# Nanobody design against a DUF5611 family protein from Methanomicrobiales

Target, DUF5611 family protein: MEEFEVKRGSTKDLASRIPIELSRHFGCEPEPAGGGFAIAYGAIRRLIATPGPEGKTLRVEIETDPSVDDDAVILDTIRKRNAFLEGATGFSSKERVKRSKKKAGA

Starting nanobody binder, numbered sequentially along the chain: QVQLVESGGGLVQAGGSLRLSCAASGITFIFNPMGWYRQAPGKERELVAGISPGRRSTYYADSVKGRFTISRDNAKNTVYLQMNSLKPEDTAVYYCAARDVDVPEYHYWGQGTQVTVSS

Predicted complex (target, then binder):
């Protein structure tokens, strides 16, 4: 399970935006799962996204298929996951890495 | 919590071989390009080898081509570096690293494993 910071200004409506952003970026109808929403797509057998306390974080659990070795399938799956994370959290992958470095003191 | 843990370093005679392993946890491993870096005393860290998520694309620094082979086992969340025909100039701390595909900088790092090649 990974936990992602949510940008200030995006925290209040996170729970309602999760299924919208999942549908928008993965192109499939998310299903309710454990206080959040789930999808399957590409190299992902199951992704479950739930809001953390007060919408300050996004919690994501991913089960993948390790037998998938087609880079085109994997790259498409990654791009959609990253687009979902940006839509839900308000941070791009670059911004998330930058913020992680500041927390580590590096 | 993300962890990259290297193993397999040590002391070896020139011409010998070592196999480095890096076990990853706390990330969705199949989604990460993986790399091996090394840093010799007094030198900057350099990328030695890289491998795509699907294992189909690899990179090698000119100084190691034909001698080193990177591989990964996505079911075991492990990346390997097979080092053959080792030379004293291969002496360095070797680091396992991971990045997101759309982020150019590596941002997950192991603690490193020492490789020492004696003449």
């Amino acid at each position: 399970m990974e936990e992602f910071e949510v940008k200030r200004g995006s925290t209040k409506d996170l729970a309602s935006r999760i299924p919208i952003e999942l549908s928008r970026h993965f192109g499939c109808e998310p299903e309710p799962a454990g206080g959040g929403f789930a999808i399957a797509y590409g190299a992902i057998r199951r992704l479950i996204a739930t809001p953390g306390p007060e919408g300050k974080t996004l919690r994501v659990e991913i089960e993948t298929d390790p037998s998938v070795d087609d880079d085109a399938v994997i790259l498409d799956t990654i791009r959609k996951r990253n687009a979902f994370l940006e839509g839900a959290t308000g941070f791009s992958s670059k911004e998330r890495v930058k913020r992680s470095k500041k927390k580590a003191g590096a | 919590q993300v962890q990259l843990v290297e193993s397999g370093g040590g002391l070896v005679q020139a011409g010998g071989s070592l196999r480095l392993s890096c076990a990853a946890s706390g990330i969705t491993f199949i989604f990460n390009p993986m790399g091996w870096y090394r840093q010799a005393p007094g030198k900057e860290r350099e990328l030695v080898a890289g491998i795509s998520p699907g294992r189909r694309s690899t990179y090698y620094a000119d100084s190691v081509k034909g001698r080193f082979t990177i591989s990964r086992d996505n079911a075991k969340n492990t990346v390997y570096l097979q080092m053959n025909s080792l030379k004293p100039e291969d002496t360095a701390v070797y680091y396992c690293a991971a990045r997101d595909v759309d982020v150019p900088e590596y941002h997950y790092w192991g603690q490193g494993t020492q490789v020492t090649v004696s003449s």

All structures and outcomes here are computed predictions, and none has been tested in the laboratory.

Candidate 1. Arg55Gly removed a CDR2 side chain that formed a salt bridge with target Asp69. Introduced into the binder, it improved predicted affinity over the starting design and was kept. Gly55 only grazed target Asp71, while binder Arg56 took over the bridge to Asp69. The loop may have settled better with a flexible glycine and a single arginine facing this acidic patch.

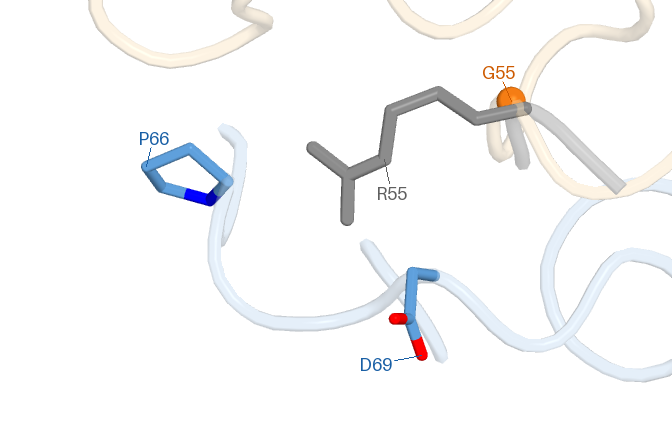
Arg55Gly near target Pro66 and Asp69, with the old side chain gray, the new one orange and target residues blue. Dashes in these pictures mark polar contacts in a single prediction; the description keeps to bonds found in a majority of the models.

Candidate 2. Ile30Phe and Phe31Met in CDR1 came with Pro53Arg in CDR2. Ile30 had packed against target Thr64 and Ile74, Phe31 against Ile44, Thr64, Thr77, Ile78 and Arg81, and Pro53 against Ile74. This variant was predicted to bind far less tightly than the best design so far and was dropped. It could not be placed reliably on the target. Reshaping so much of one hydrophobic contact probably spoiled the fit, though no single change can be blamed.

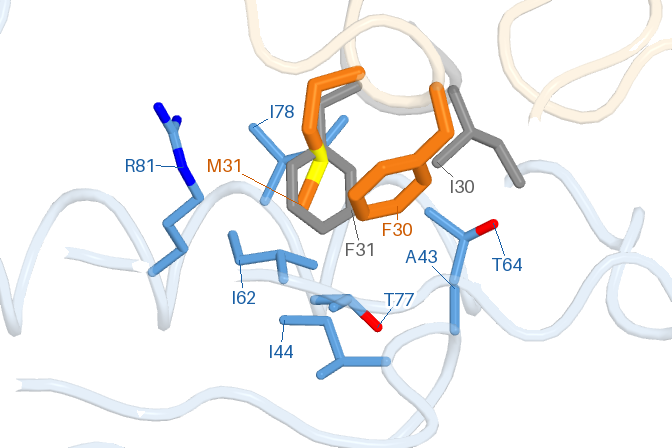
Phe31Met and Ile30Phe, with target Ile44, Thr64, Thr77, Ile78 and Arg81.

Candidate 3. Phe31Ile replaced the same ring, and Asp100Trp replaced a CDR3 residue hydrogen-bonded to target Asn82. The pair was strongly unfavorable for modelled binding and was discarded. No dependable binding arrangement emerged. Isoleucine may have underfilled the ring's site, or tryptophan may have crowded its surroundings.

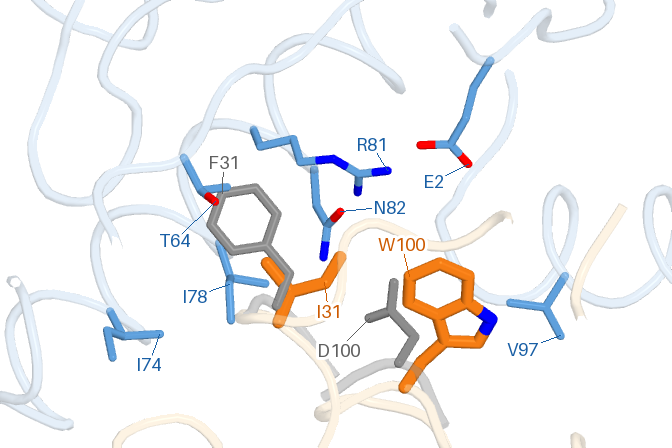
Phe31Ile and Asp100Trp, with target Thr64, Ile78, Arg81 and Asn82.

Candidate 4. Asp102Glu lengthened a CDR3 side chain that hydrogen-bonded to target Asn82 and Ser93. Predicted affinity stayed about level with the best design so far, and the change was not adopted. Glu102 kept both bonds and also rested against Asn82, suggesting that either length of acid could reach these partners.

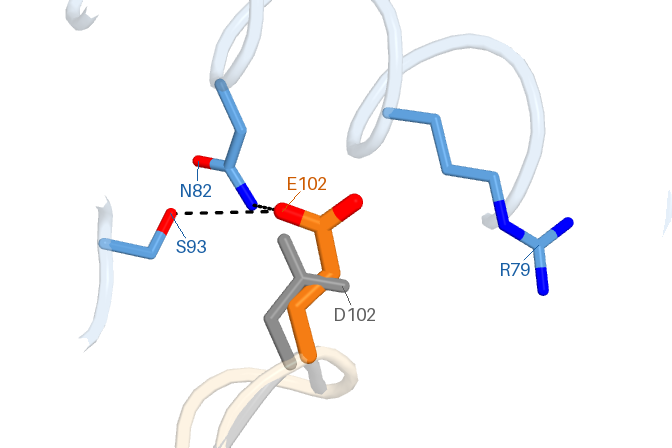
Asp102Glu beside target Arg79, Asn82 and Ser93.

Candidate 5. Ser52Lys replaced a CDR2 hydroxyl that hydrogen-bonded to target Asp71. Following this change, the complex showed essentially unchanged predicted binding, and serine stayed. Lys52 found no stable partner. Binder Gly54 lost its backbone bond to Asp71 and framework Asn74 left target Pro66, while binder Pro53 gained contact with Ile78. The bonds to Asp71 were apparently dispensable, or the new packing offset them.

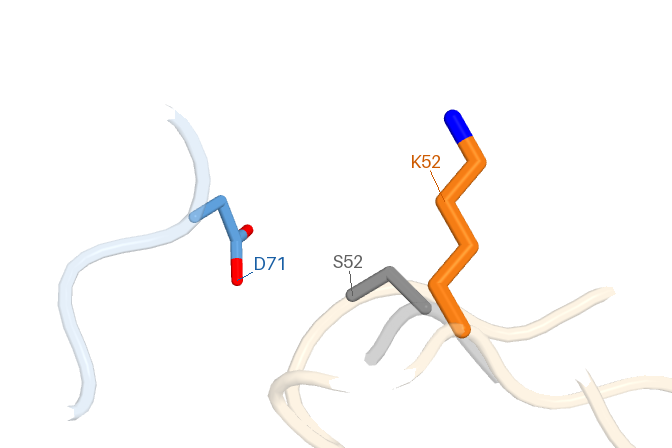
Ser52Lys beside target Asp71.

Candidate 6. Phe31Val shrank the binder side chain lying against target Ile44, Thr64, Thr77, Ile78 and Arg81. It compromised predicted affinity and was rejected. Val31 reached only Ile78 and Arg81. Binder Pro53 again gained Ile78, and binder Asn74 lost Pro66. Valine was probably too small to cover the surface that the ring had spanned.

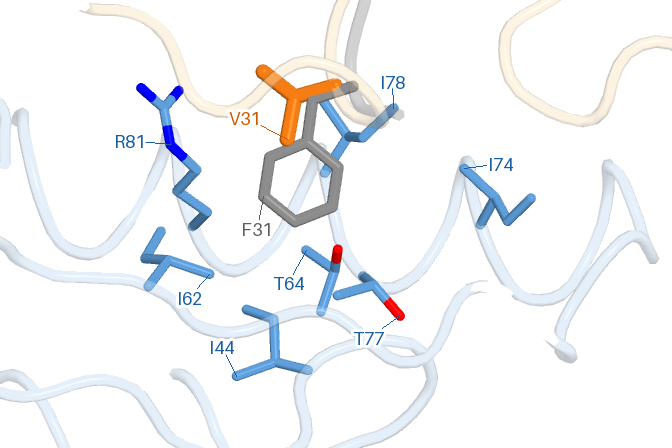
Phe31Val, with target Ile44, Thr64, Thr77, Ile78 and Arg81.

Candidate 7. Thr28Ser, Gly55Ser and Arg56Asp were combined. In CDR1, Thr28 had packed against target Ile62, while Gly55 had brushed Asp71 and Arg56 had bridged to Asp69. The variant was expected to bind about as tightly as the best design so far and was set aside. Both serines made only glancing contact. Asp56 lay against target Asp71 and hydrogen-bonded to its backbone, despite the like charges of Asp70 and Asp71. That bond may have compensated for the lost salt bridge.

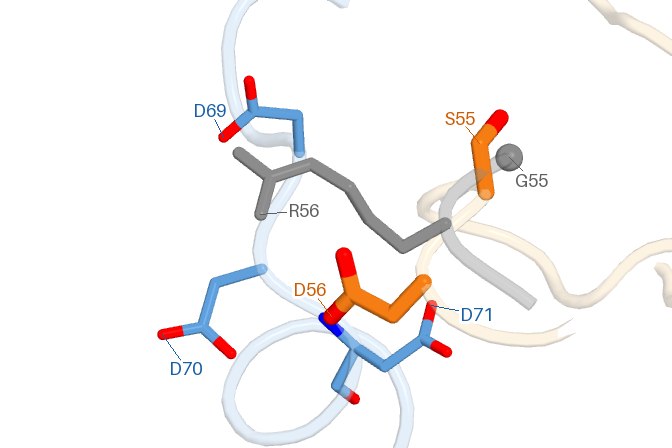
Arg56Asp and Gly55Ser near target Asp69, Asp70 and Asp71.

Candidate 8. Gly54Val added a side chain where the CDR2 backbone hydrogen-bonded to target Asp71. It had no clear effect on computed binding and was not retained. Val54 packed against target Asp71 and Ile74, but the backbone bond disappeared. So did the contacts of binder Ile30 with Ile74, Ser52 with Asp71 and Asn74 with Pro66. Gains and losses seem to have cancelled.

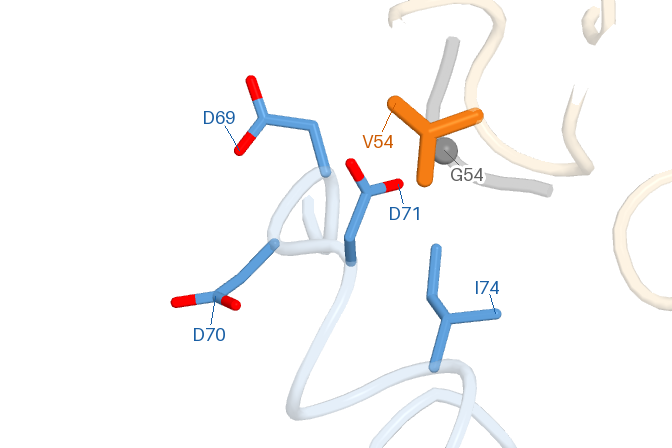
Gly54Val near target Asp69, Asp71 and Ile74.

Candidate 9. Ile30Leu moved the branch point of a binder side chain resting on target Thr64 and Ile74. Predicted affinity improved over the best design so far, and the change was carried forward. Leu30 touched the same residues, so the contacts alone did not explain the gain. Its shape may simply have fitted them better.

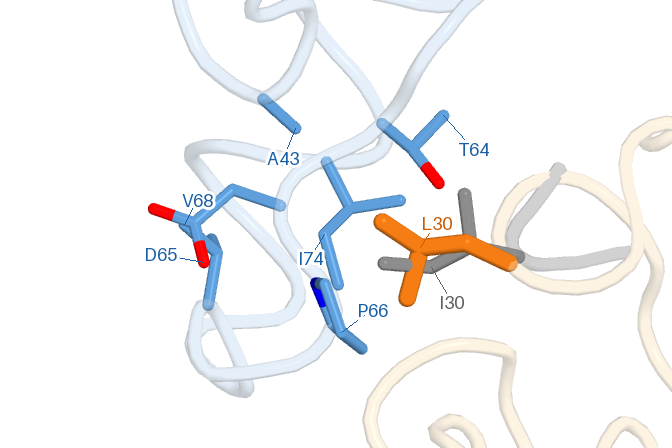
Ile30Leu, with target Thr64, Pro66, Val68 and Ile74.

Candidate 10. Ser52Ile and Pro53Glu replaced the binder residues contacting target Asp71 and Ile74, respectively. The complex showed impaired predicted binding, and both were dropped. Ile52 hardly reached Asp71, and Glu53 lay against Ile74 and Ile78. Binder Leu30 lost Ile74 and Gly54 lost its bond to Asp71, while Arg56 shifted its packing from Asp69 to Asp71 and Val103 gained target Lys94. A charge against hydrophobic residues, or the loss of proline's rigidity, could have been the cost, but neither change was tested alone.

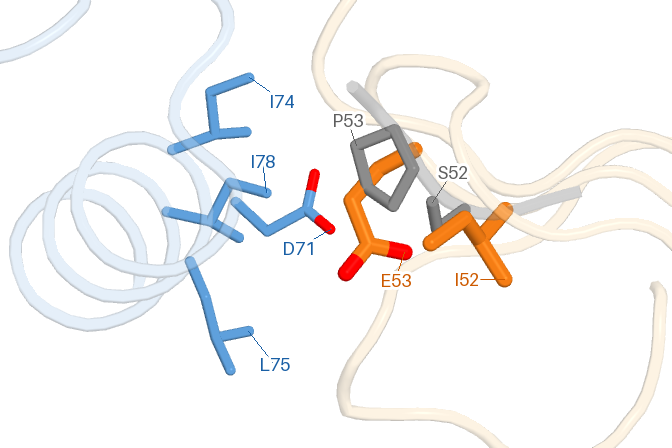
Pro53Glu and Ser52Ile, with target Asp71, Ile74, Leu75 and Ile78.

Candidate 11. Asp100Tyr removed the binder's salt bridge to target Arg81 and a hydrogen bond to Asn82. Predicted affinity was roughly conserved, and the change was left out. Tyr100 packed against target Val97, and binder Asp102 gained a bond to Ser93 as Val103 lost contact with it. These new interactions may have made up for the missing charge pair.

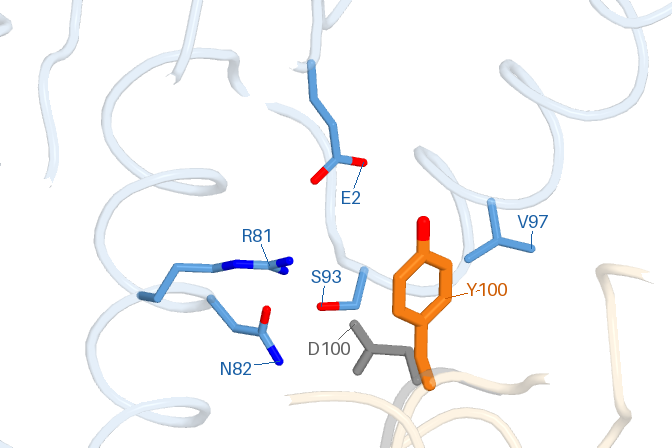
Asp100Tyr, with target Arg81, Asn82, Ser93 and Val97.

Candidate 12. Thr28Ser, Phe31Arg and Arg56His altered the binder's contacts with target Ile62, the patch around Ile78, and Asp69, respectively. The variant was predicted to bind much less tightly than the best design so far and was discarded. The binder shifted on the target. Ser28 hydrogen-bonded to target Glu2, His56 to Asp69, and Arg31 to the Asp65 backbone while lying against Ile74. CDR3 gained polar contacts, but binder Leu30 lost Thr64 and Ile74. Losing the ring was the likeliest cause, given candidate 6, although it was not isolated here.

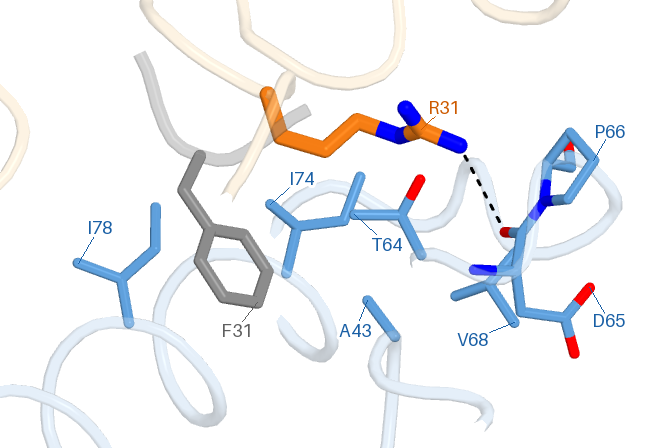
Phe31Arg, with target Thr64, Asp65, Ile74 and Ile78.

Candidate 13. Thr28Ile, Pro33Val and Val101Phe were introduced together. Thr28 had touched target Ile62, Pro33 in CDR1 had no lasting contact, and Val101 in CDR3 had packed against Leu75 and Ile78. The set was favorable for predicted binding, and all three were kept. Ile28 stayed on Ile62, Val33 remained without a partner, and Phe101 covered Asp71 as well as Leu75 and Ile78. Binder Phe31, Val103 and His107 lost target Ile62, Ser93 and Val97, respectively. Fuller hydrophobic coverage plausibly helped, but the credit belongs to the set.

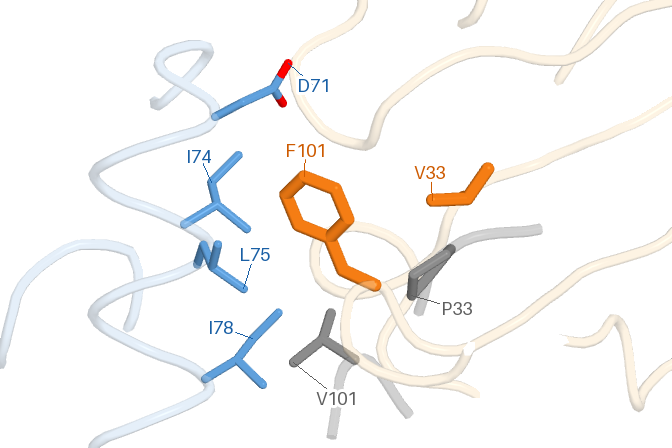
Val101Phe and Pro33Val, with target Asp71, Ile74, Leu75 and Ile78.

Candidate 14. Ile28Leu, Gly54Arg and Phe101Thr changed the binder residues on target Ile62, on Asp71, and across Asp71, Leu75 and Ile78, respectively. Predicted affinity fell far below the best design so far, and the set was rejected. The binder had no trustworthy placement. Arginine may have crowded CDR2, or threonine may have left the target helix uncovered.

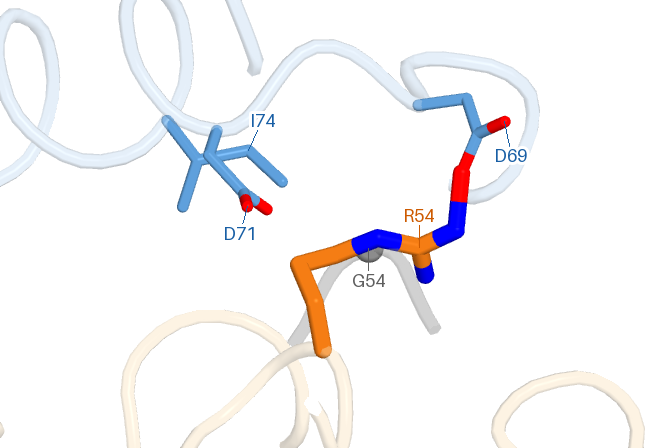
Gly54Arg near target Asp69, Asp71 and Ile74.

Candidate 15. Asp100Glu and His107Ala both fell in CDR3. By then Asp100 had no persistent target contact, and His107 only skimmed target Lys101. The complex showed improved predicted binding, and both changes were adopted. Glu100 formed a salt bridge with target Arg81, while Ala107 made no regular contact. Glutamate's longer reach offered a likely explanation, though removing the histidine may also have contributed.

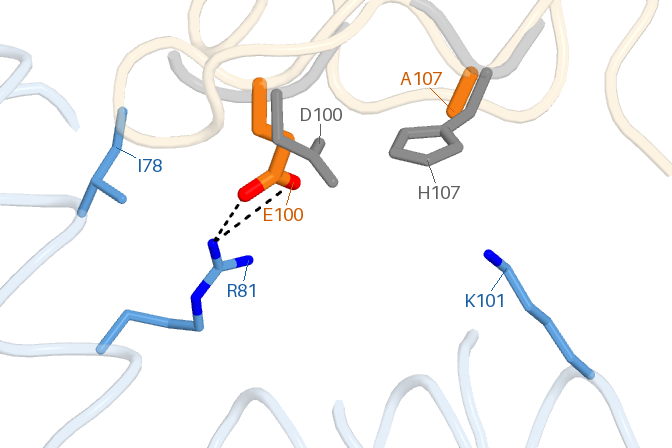
Asp100Glu and His107Ala, with target Ile78, Arg81 and Lys101.

Candidate 16. Phe31Asp put an acid in place of the binder ring spanning target Ile44, Thr64, Thr77, Ile78 and Arg81. It severely compromised predicted affinity and was not kept. Asp31 bridged to Arg81 and touched Ile78 but lost the rest. A salt bridge apparently could not repay the lost packing and the cost of a charge on a largely nonpolar surface.

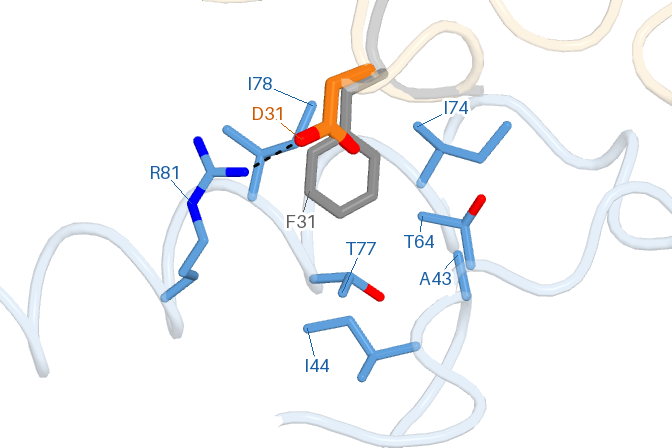
Phe31Asp, with target Ile44, Thr64, Thr77, Ile78 and Arg81.

The best design overall was candidate 15, which carried Thr28Ile, Ile30Leu, Pro33Val, Arg55Gly, Asp100Glu, Val101Phe and His107Ala. It was predicted to bind far better than the start, with a confidently modelled interface.

Final sequence: QVQLVESGGGLVQAGGSLRLSCAASGIIFLFNVMGWYRQAPGKERELVAGISPGGRSTYYADSVKGRFTISRDNAKNTVYLQMNSLKPEDTAVYYCAAREFDVPEYAYWGQGTQVTVSS

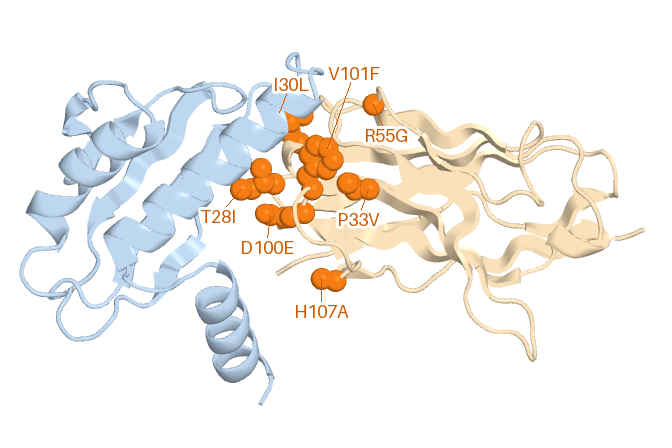
The final complex, with the target pale blue, the binder pale orange and side chains that differ from the start as orange spheres.

The predictions favored hydrophobic coverage of the target helix bearing Ile74, Leu75 and Ile78 and of the neighboring strand. Binder Phe31 was central, as every candidate that replaced it fared worse. Around it, the preferred design had leucine at 30 on target Thr64 and Ile74, proline at 53 on Ile74, isoleucine at 28 on Ile62, and phenylalanine at 101 on Leu75 and Ile78. The last two were supported only as part of a set.

The polar contacts were more forgiving. The favored design paired binder Arg56 with target Asp69, Ser52 and Gly54 with Asp71, Glu100 with Arg81, and Asp102 with Asn82, although each position tolerated some substitution. Glycine was preferred to arginine at 55. The predictions argued against small or charged residues at 31 and, less certainly, against a charge at 53 or trading hydrophobic packing for polar contacts.